# A nanobody against the ATP synthase epsilon chain

A protein surface that mixes hydrocarbon with charge poses a chemical problem: a binder must cover the greasy side chains without stranding charged ones away from water. The site on the ATP synthase epsilon chain of Idiomarina loihiensis was such a surface. Its helices presented leucines, isoleucines and a tyrosine among acidic and basic residues, next to a largely polar patch of loops and strands.

Target sequence: MATQTLNLDVVSAEDKLFSGVVQTVQVTGSEGELGIYPGHAPLLTKIKPGMVRYVSEAGDEELLYVAGGVLEVQPGHVIVLADVAVRGDELDLQEAEAAKKRAEEAIADSGSDVTYAEAIAELSRALAQIDIIRKLKR

Starting nanobody: QVQLVETGGGLVQAGGSLRLSCATSGFTFDNPVLGWYRQAPGKERELVASIILGTLLYYADSVKGRFTISRDNAKNTISLEMNSLKPDDTAVYYCNIYDLLLERNLNWGQGTQVTVSS

Folding the sequences together gives this model.
Amino acid sequence: MATQTLNLDVVSAEDKLFSGVVQTVQVTGSEGELGIYPGHAPLLTKIKPGMVRYVSEAGDEELLYVAGGVLEVQPGHVIVLADVAVRGDELDLQEAEAAKKRAEEAIADSGSDVTYAEAIAELSRALAQIDIIRKLKR
Amino acid sequence: QVQLVETGGGLVQAGGSLRLSCATSGFTFDNPVLGWYRQAPGKERELVASIILGTLLYYADSVKGRFTISRDNAKNTISLEMNSLKPDDTAVYYCNIYDLLLERNLNWGQGTQVTVSS
């Protein structure tokens, strides 16, 4: 019996962060975490800034940050097309914490829906990166 | 299960005050954003004030200095104290809570009507 796996590509405008065989893929969707396994029904959806987690064929867990994009699921093949993608272990905690503080200050100074929405989105992205860094701690 | 119940609305003359209350129960969020919104007839719902991550405050420019948002964790309530009310503040007021990382909206309650007469 062949082991069930998926082909995963994680691609951004700047490079291909991963291309290979995986056991599972998890992404942050609009309704919560979305798990993709071999035999998953076809799906095309937008993804929000957040974590992409996959388990390699060897069983190692990898975490990536994506700044939004599109998830495409086909039988045996998953594509994450991201606007920006960064490996979780390459995220900079000091930069993410600084971005969080800047967003918090922008919220405090905001007075309109537009400036608030921009600042809250920046806060959300910074928190997502900090969350990934925390999950990678030993 | 999330339950949101708004109270405290009514009819008031311009320059008057009202205190809205929102009873919250049945949920916990790691990264909460608590807010008061309003919708006047024929307009889109707009954010009036919010508490982000338990400590940050936001006020729309149209209400700064007149409205105060607060939270009482012991009573599971969110309040909006509204002073120096203007006819333009006439709207149905709603509270809402969501988690910043999930970025999804909860179901809206029925709201509470605030009517400010000239």

Residues are numbered sequentially along each chain, not by an antibody scheme. All structures and verdicts here came from computational prediction, not from measured affinities. Each candidate carried substitutions in the nanobody and was compared with the reference, the best design up to that point, whose substitutions it inherited.

1. L100F/L101F changed two neighbouring leucines in the binder's CDR3. L100 had packed against target I120, L123, S124 and L127, with a backbone hydrogen bond to S124, while L101 lay against target L127 and A128. The modelled interface deteriorated sharply, and no reliable pose emerged. Phenylalanine is hydrophobic too, but one or both rigid rings may have fitted this helix poorly.

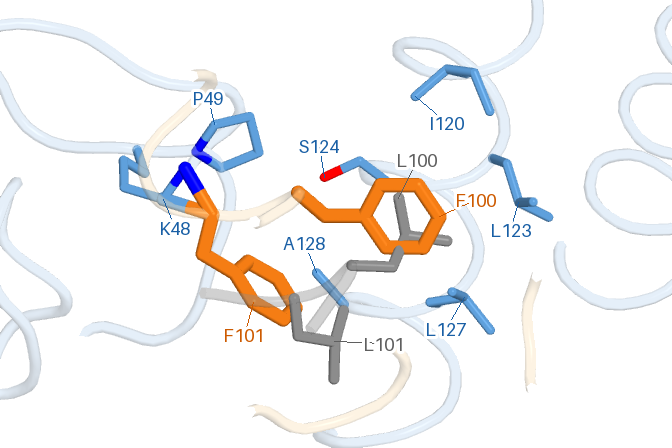
L100F/L101F beside target I120, L123, S124, L127 and A128, with old side chains gray, new ones orange and target residues blue. The close-ups each come from a single predicted structure, whose polar contacts are dashed; only those that persist from model to model count as bonds in the text.

2. L56F/Y59L altered CDR2, where L56 had rested on target E104 and I107, and Y59 had only grazed target S110 and G111. The modelled interface deteriorated. F56 kept E104 but lost I107, which binder I52 picked up, and L59 remained peripheral. A poorer fit at 56 was plausible, although the two substitutions were not separated.

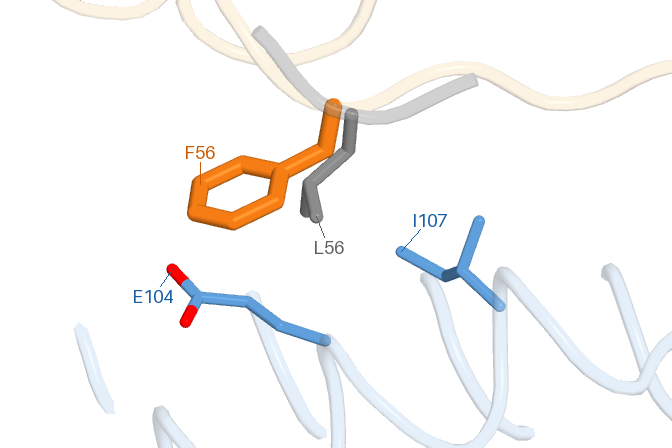
L56F with target E104 and I107.

3. E103M replaced a CDR3 glutamate that had packed against target K48 and formed a salt bridge with it. The modelled interface improved, and this candidate became the reference. M103 hydrogen-bonded to K48 through its backbone and packed against target K48, P49 and S124. Nearby, binder N31 gained target L127 and binder Y98 gained target I120, though some CDR2 contacts were lost. An exposed salt bridge is often worth little because water competes for both charges, so a neutral side chain bridging loop and helix probably offered more.

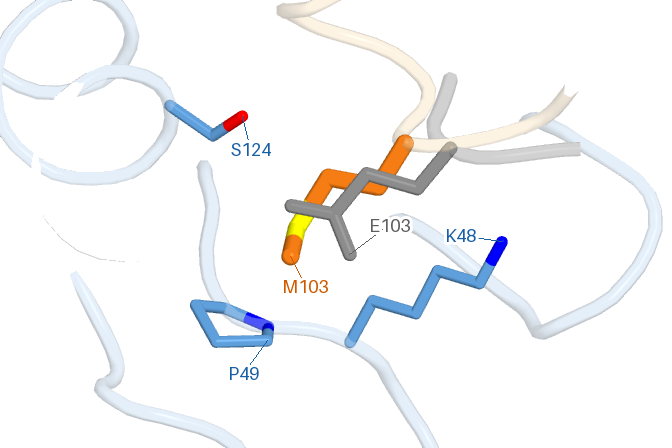
E103M with target K48, P49 and S124.

4. V33T/L53K changed a CDR1 valine at the fringe of target Y116 and I120, and a CDR2 leucine lying on target L123 and L127. A large deterioration followed, leaving no dependable model of the complex. Placing lysine's charge against two leucines was the likelier cause, but the added hydroxyl at 33 could have contributed.

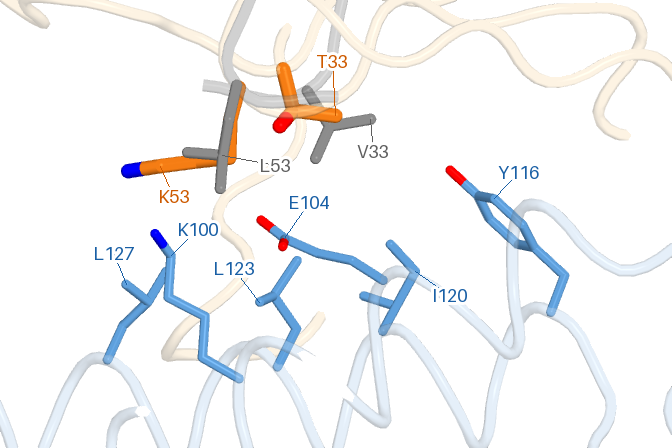
V33T/L53K laid onto the earlier design's pose, near target Y116, I120, L123 and L127.

5. L100R changed only the CDR3 leucine that sat among target I120, L123 and L127 and made a backbone hydrogen bond to S124. The modelled interface deteriorated severely, and the nanobody could no longer be placed with confidence. Arginine's charged tip needs water or polar partners, which this largely hydrocarbon patch presumably could not supply.

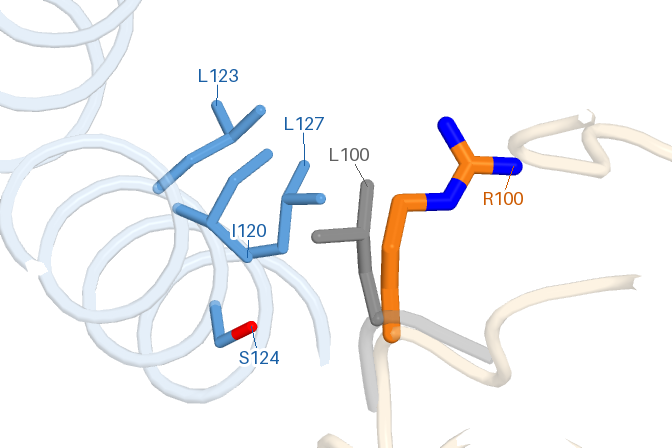
L100R laid onto the earlier design's pose, with target I120, L123, S124 and L127.

6. Y98R/L100F replaced two CDR3 residues that shared target I120, with L100 also reaching target L123, S124 and L127. The modelled interface was far poorer, and its pose uncertain. L100F had now appeared in two such candidates, casting suspicion on the ring, although a charge beside I120 could also have been costly.

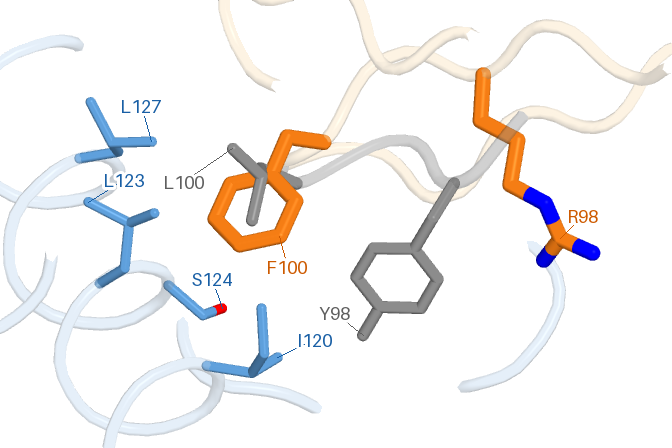
Y98R/L100F with target I120, L123, S124 and L127.

7. Y58V/L100S put smaller side chains in CDR2 and CDR3. Y58 had covered target I107 and Y116, and L100 had occupied the patch around target I120, L123 and L127. The modelled interface deteriorated greatly, with no trustworthy arrangement of the chains. Both substitutions removed packing surface, so either or both could have been responsible.

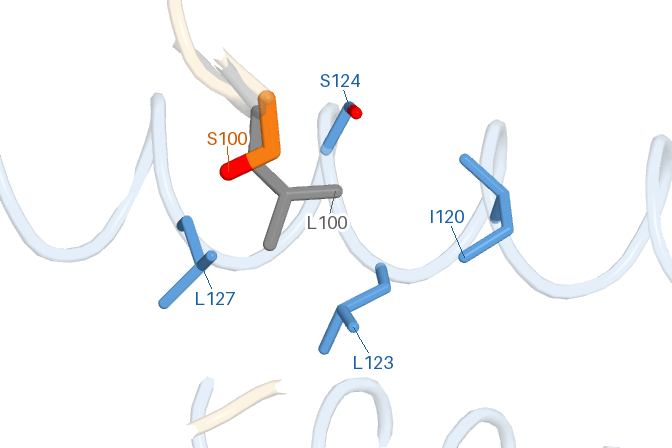
L100S laid onto the earlier design's pose, with target I120, L123, S124 and L127.

8. L101N exchanged the CDR3 leucine lying against target L127, A128 and D131 for an amide of similar size. The modelled interface deteriorated. N101 left that helix and merely brushed target T28, while binder L100 lost its contact with L127. New contacts near target S110 and G111 did not make up the difference. Leucine's nonpolar surface apparently held this part of the loop against the helix.

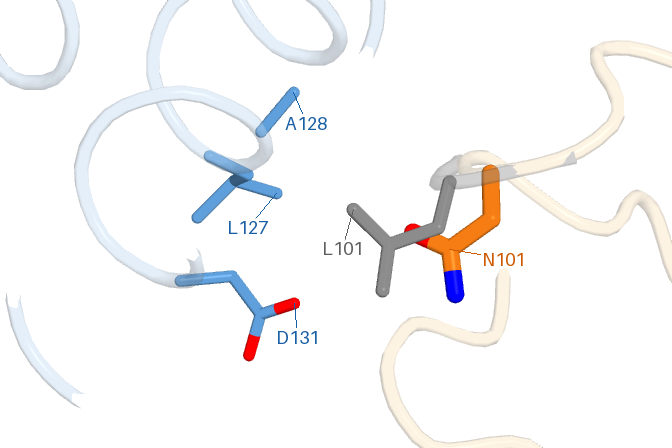
L101N with target L127, A128 and D131.

9. L100I/R104N swapped the leucine on target I120, L123 and L127 for its isomer, and shortened a CDR3 arginine that had only skimmed target E31 and K48. The result was a poorer modelled interface. I100 kept the leucine's partners and its backbone hydrogen bond to target S124, while N104 hardly reached K48. Binder N31 lost target L127, and binder L101 lost target D131. Isoleucine's branching close to the backbone may have shifted the loop, but the contacts did not settle the cause.

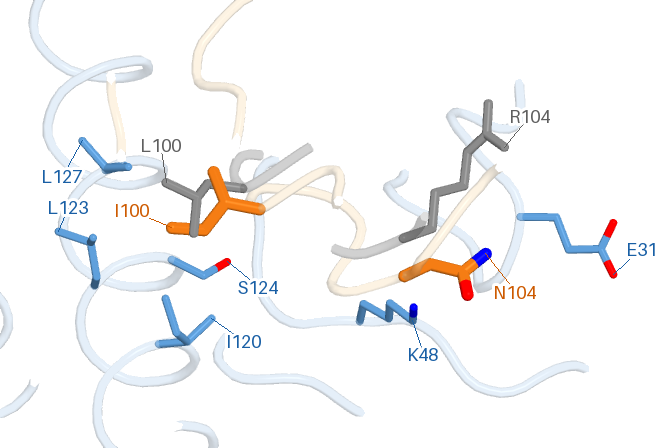
L100I/R104N with target E31, K48, I120, L123, S124 and L127.

10. L101R/R104G changed the CDR3 leucine on target L127, A128 and D131, along with the arginine loosely adjoining target E31 and K48. The modelled interface deteriorated. R101 left the helix to form a salt bridge with target E33, and G104 had no persistent partner. As with asparagine at 101, lost hydrophobic packing was a likely cost, and glycine may also have loosened the loop.

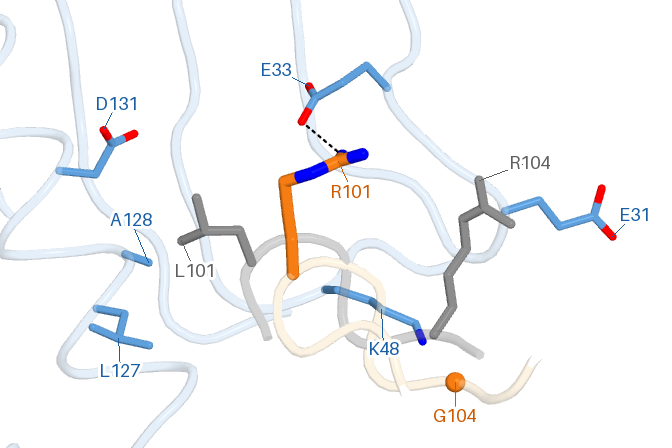
L101R/R104G with target E31, E33, K48, L127, A128 and D131.

11. N31T/R104L replaced a CDR1 asparagine touching target L127 and the CDR3 arginine at the margin of target E31 and K48. The modelled interface improved, so both substitutions entered the reference. T31 still met L127, while L104 packed against target E31. Leucine may have settled on the hydrocarbon stem of that glutamate, and threonine's methyl group may have suited L127. Neither was tested alone.

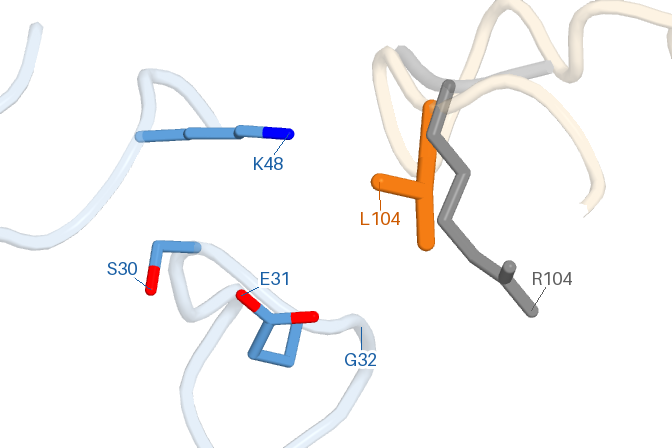
R104L with target S30, E31, G32 and K48.

12. L56M/L104Y altered the CDR2 leucine on target E104, I107 and A108, and the CDR3 leucine on target E31. The modelled interface deteriorated markedly. M56 retained only E104, and Y104 gave up E31 for a faint contact with target K48. Binder L102 also lost its packing on target E33 and its backbone hydrogen bond to K48. The bulky tyrosine may have displaced CDR3 while methionine thinned the CDR2 contact.

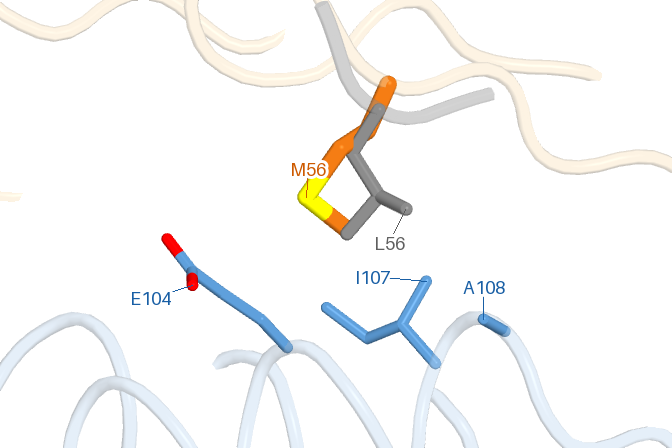
L56M with target E104, I107 and A108.

13. L100S/L104R changed the CDR3 leucines that packed on target I120, L123 and L127, and on target E31, respectively. The modelled interface became much worse, and no convincing pose remained. Earlier designs had docked with arginine at 104, so the small, polar serine, unable to cover the helical patch, was the stronger suspect.

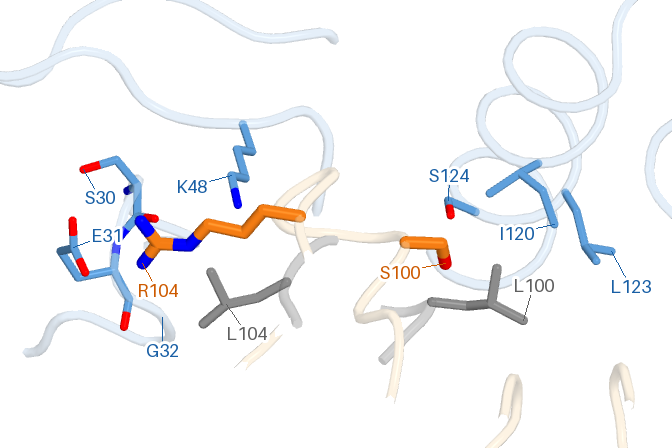
L100S/L104R laid onto the earlier design's pose, with target E31, K48, I120, L123 and S124.

14. P32V/M103Q changed a CDR1 proline with no lasting target contact and the CDR3 methionine against target K48, P49 and S124. An improvement in the modelled interface made this the new reference. Q103 kept the backbone hydrogen bond to K48 and the packing on K48 and S124, and added a hydrogen bond to the backbone of P49. Binder L102 gained target G32. Glutamine offers methionine's reach with a neutral, polar tip, which could explain the gain. V32 still had no steady partner, but might have helped by reshaping CDR1.

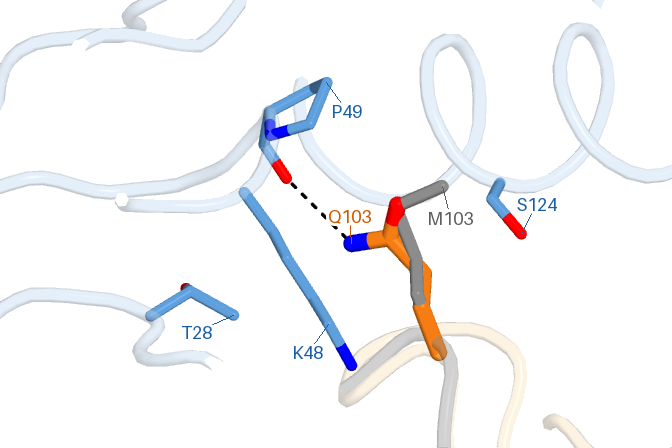
M103Q with target T28, K48, P49 and S124.

15. L56F/L104F placed rings where a CDR2 leucine had met target E104 and I107 and a CDR3 leucine had met target E31. The modelled interface deteriorated. F56 again missed I107. F104 reached both target E31 and G32, but binder L102 lost its backbone hydrogen bond to target K48, and binder L53 lost target L127. The extra bulk seemed to disturb neighbouring contacts.

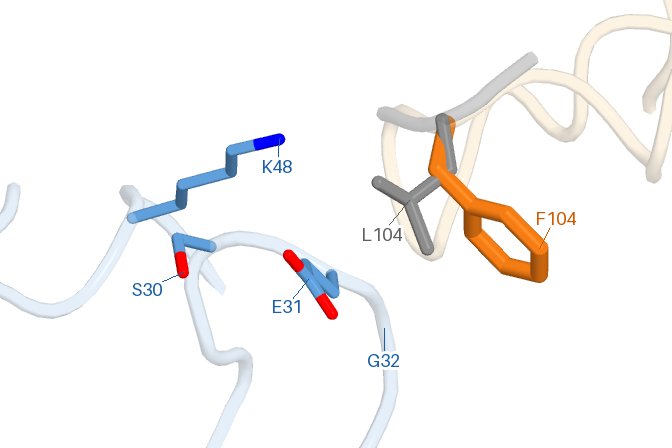
L104F with target S30, E31, G32 and K48.

16. Y58F/Y98D replaced the CDR2 tyrosine on target Y116 and the CDR3 tyrosine on target I120. The deterioration of the modelled interface was large. F58 held Y116 and gained target I107, but D98 made no stable contact, and binder L101 lost target L127 and A128. Replacing a ring beside I120 with a short acid probably unsettled CDR3, though that substitution was not isolated.

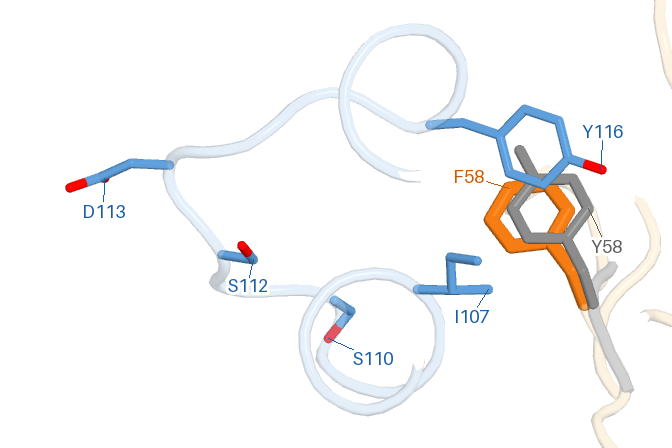
Y58F with target I107, S110, D113 and Y116.

17. S50D/L102G changed a CDR2 serine hydrogen-bonded to target Y116, and a CDR3 leucine that packed on target G32 and E33 and made a backbone hydrogen bond to target K48. The modelled interface deteriorated steeply. D50 still bonded to Y116 and also packed against it. G102 had only a backbone-to-backbone hydrogen bond with E33, and binder Q103 lost K48. Glycine probably let the loop slip, while partly burying an aspartate may have added a penalty.

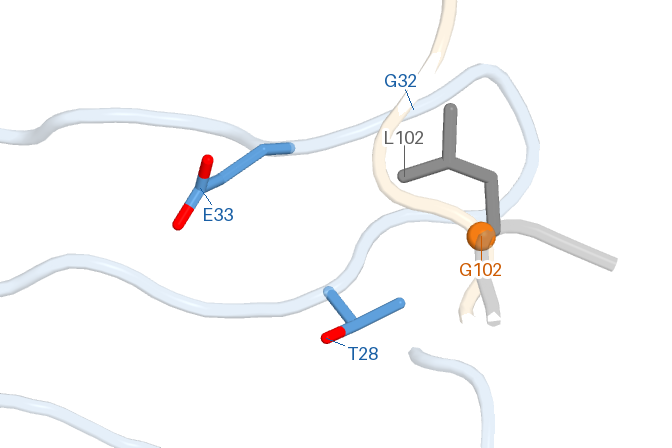
L102G with target T28, G32 and E33.

18. Y58F/L101V removed the hydroxyl from the CDR2 tyrosine on target Y116 and shortened the CDR3 leucine on target L127, A128 and D131. The modelled interface deteriorated. F58 again packed on target I107 and Y116, whereas V101 scarcely reached target T28 and L127, and binder L102 lost target G32. Valine was nonpolar but probably too short, although a cost from the missing hydroxyl could not be excluded.

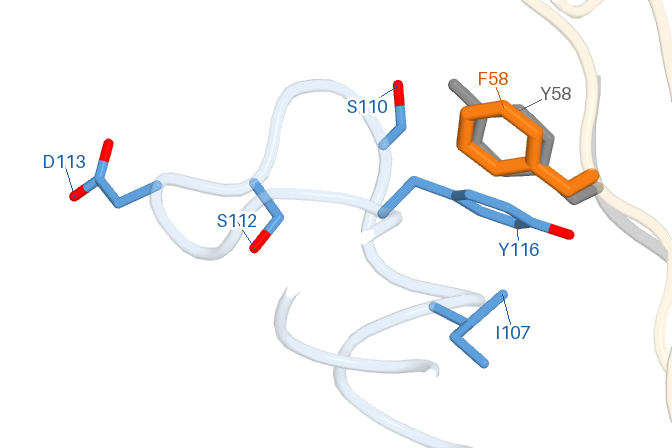
Y58F with target I107, S112, D113 and Y116.

Candidate 14 was the best design overall. It differed from the start by N31T/P32V/E103Q/R104L, and its modelled interface was much improved and confidently predicted.

Final nanobody: QVQLVETGGGLVQAGGSLRLSCATSGFTFDTVVLGWYRQAPGKERELVASIILGTLLYYADSVKGRFTISRDNAKNTISLEMNSLKPDDTAVYYCNIYDLLLQLNLNWGQGTQVTVSS

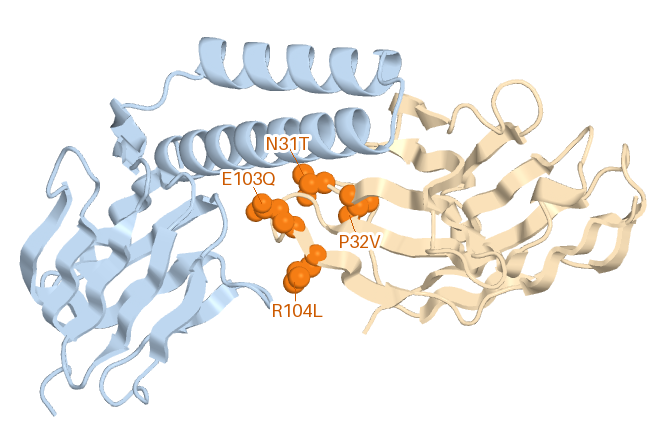
The final complex, with the target pale blue, the binder pale orange and the side chains that differ from the start as orange spheres.

The predictions favored a hydrophobic core against the target helix bearing I120, L123, L127 and A128, supplied by binder L53, Y98, L100 and L101. Leucine was preferred at 100 and 101, where every candidate with a replacement fared worse, although only L100R and L101N were tested alone. In CDR2, the favored design kept L56 on target E104 and I107, and surrounded target Y116 with Y58, a hydrogen bond from S50 and the framework residue L47.

Along the target's loops, the models favored uncharged side chains: binder L102 on target G32 and E33, binder L104 on target E31, and a long neutral residue at 103. Glutamine there reached both target K48 and the backbone of P49. The contributions of binder T31 and V32 remained unresolved.

The predictions argued against charged or small polar residues in the core, against aromatic rings at binder positions 56, 100, 101 and 104, and against glycine in the contacting part of CDR3, with the caution that most of this evidence came from paired substitutions. They also gave no reason to trade packing for a salt bridge on this surface.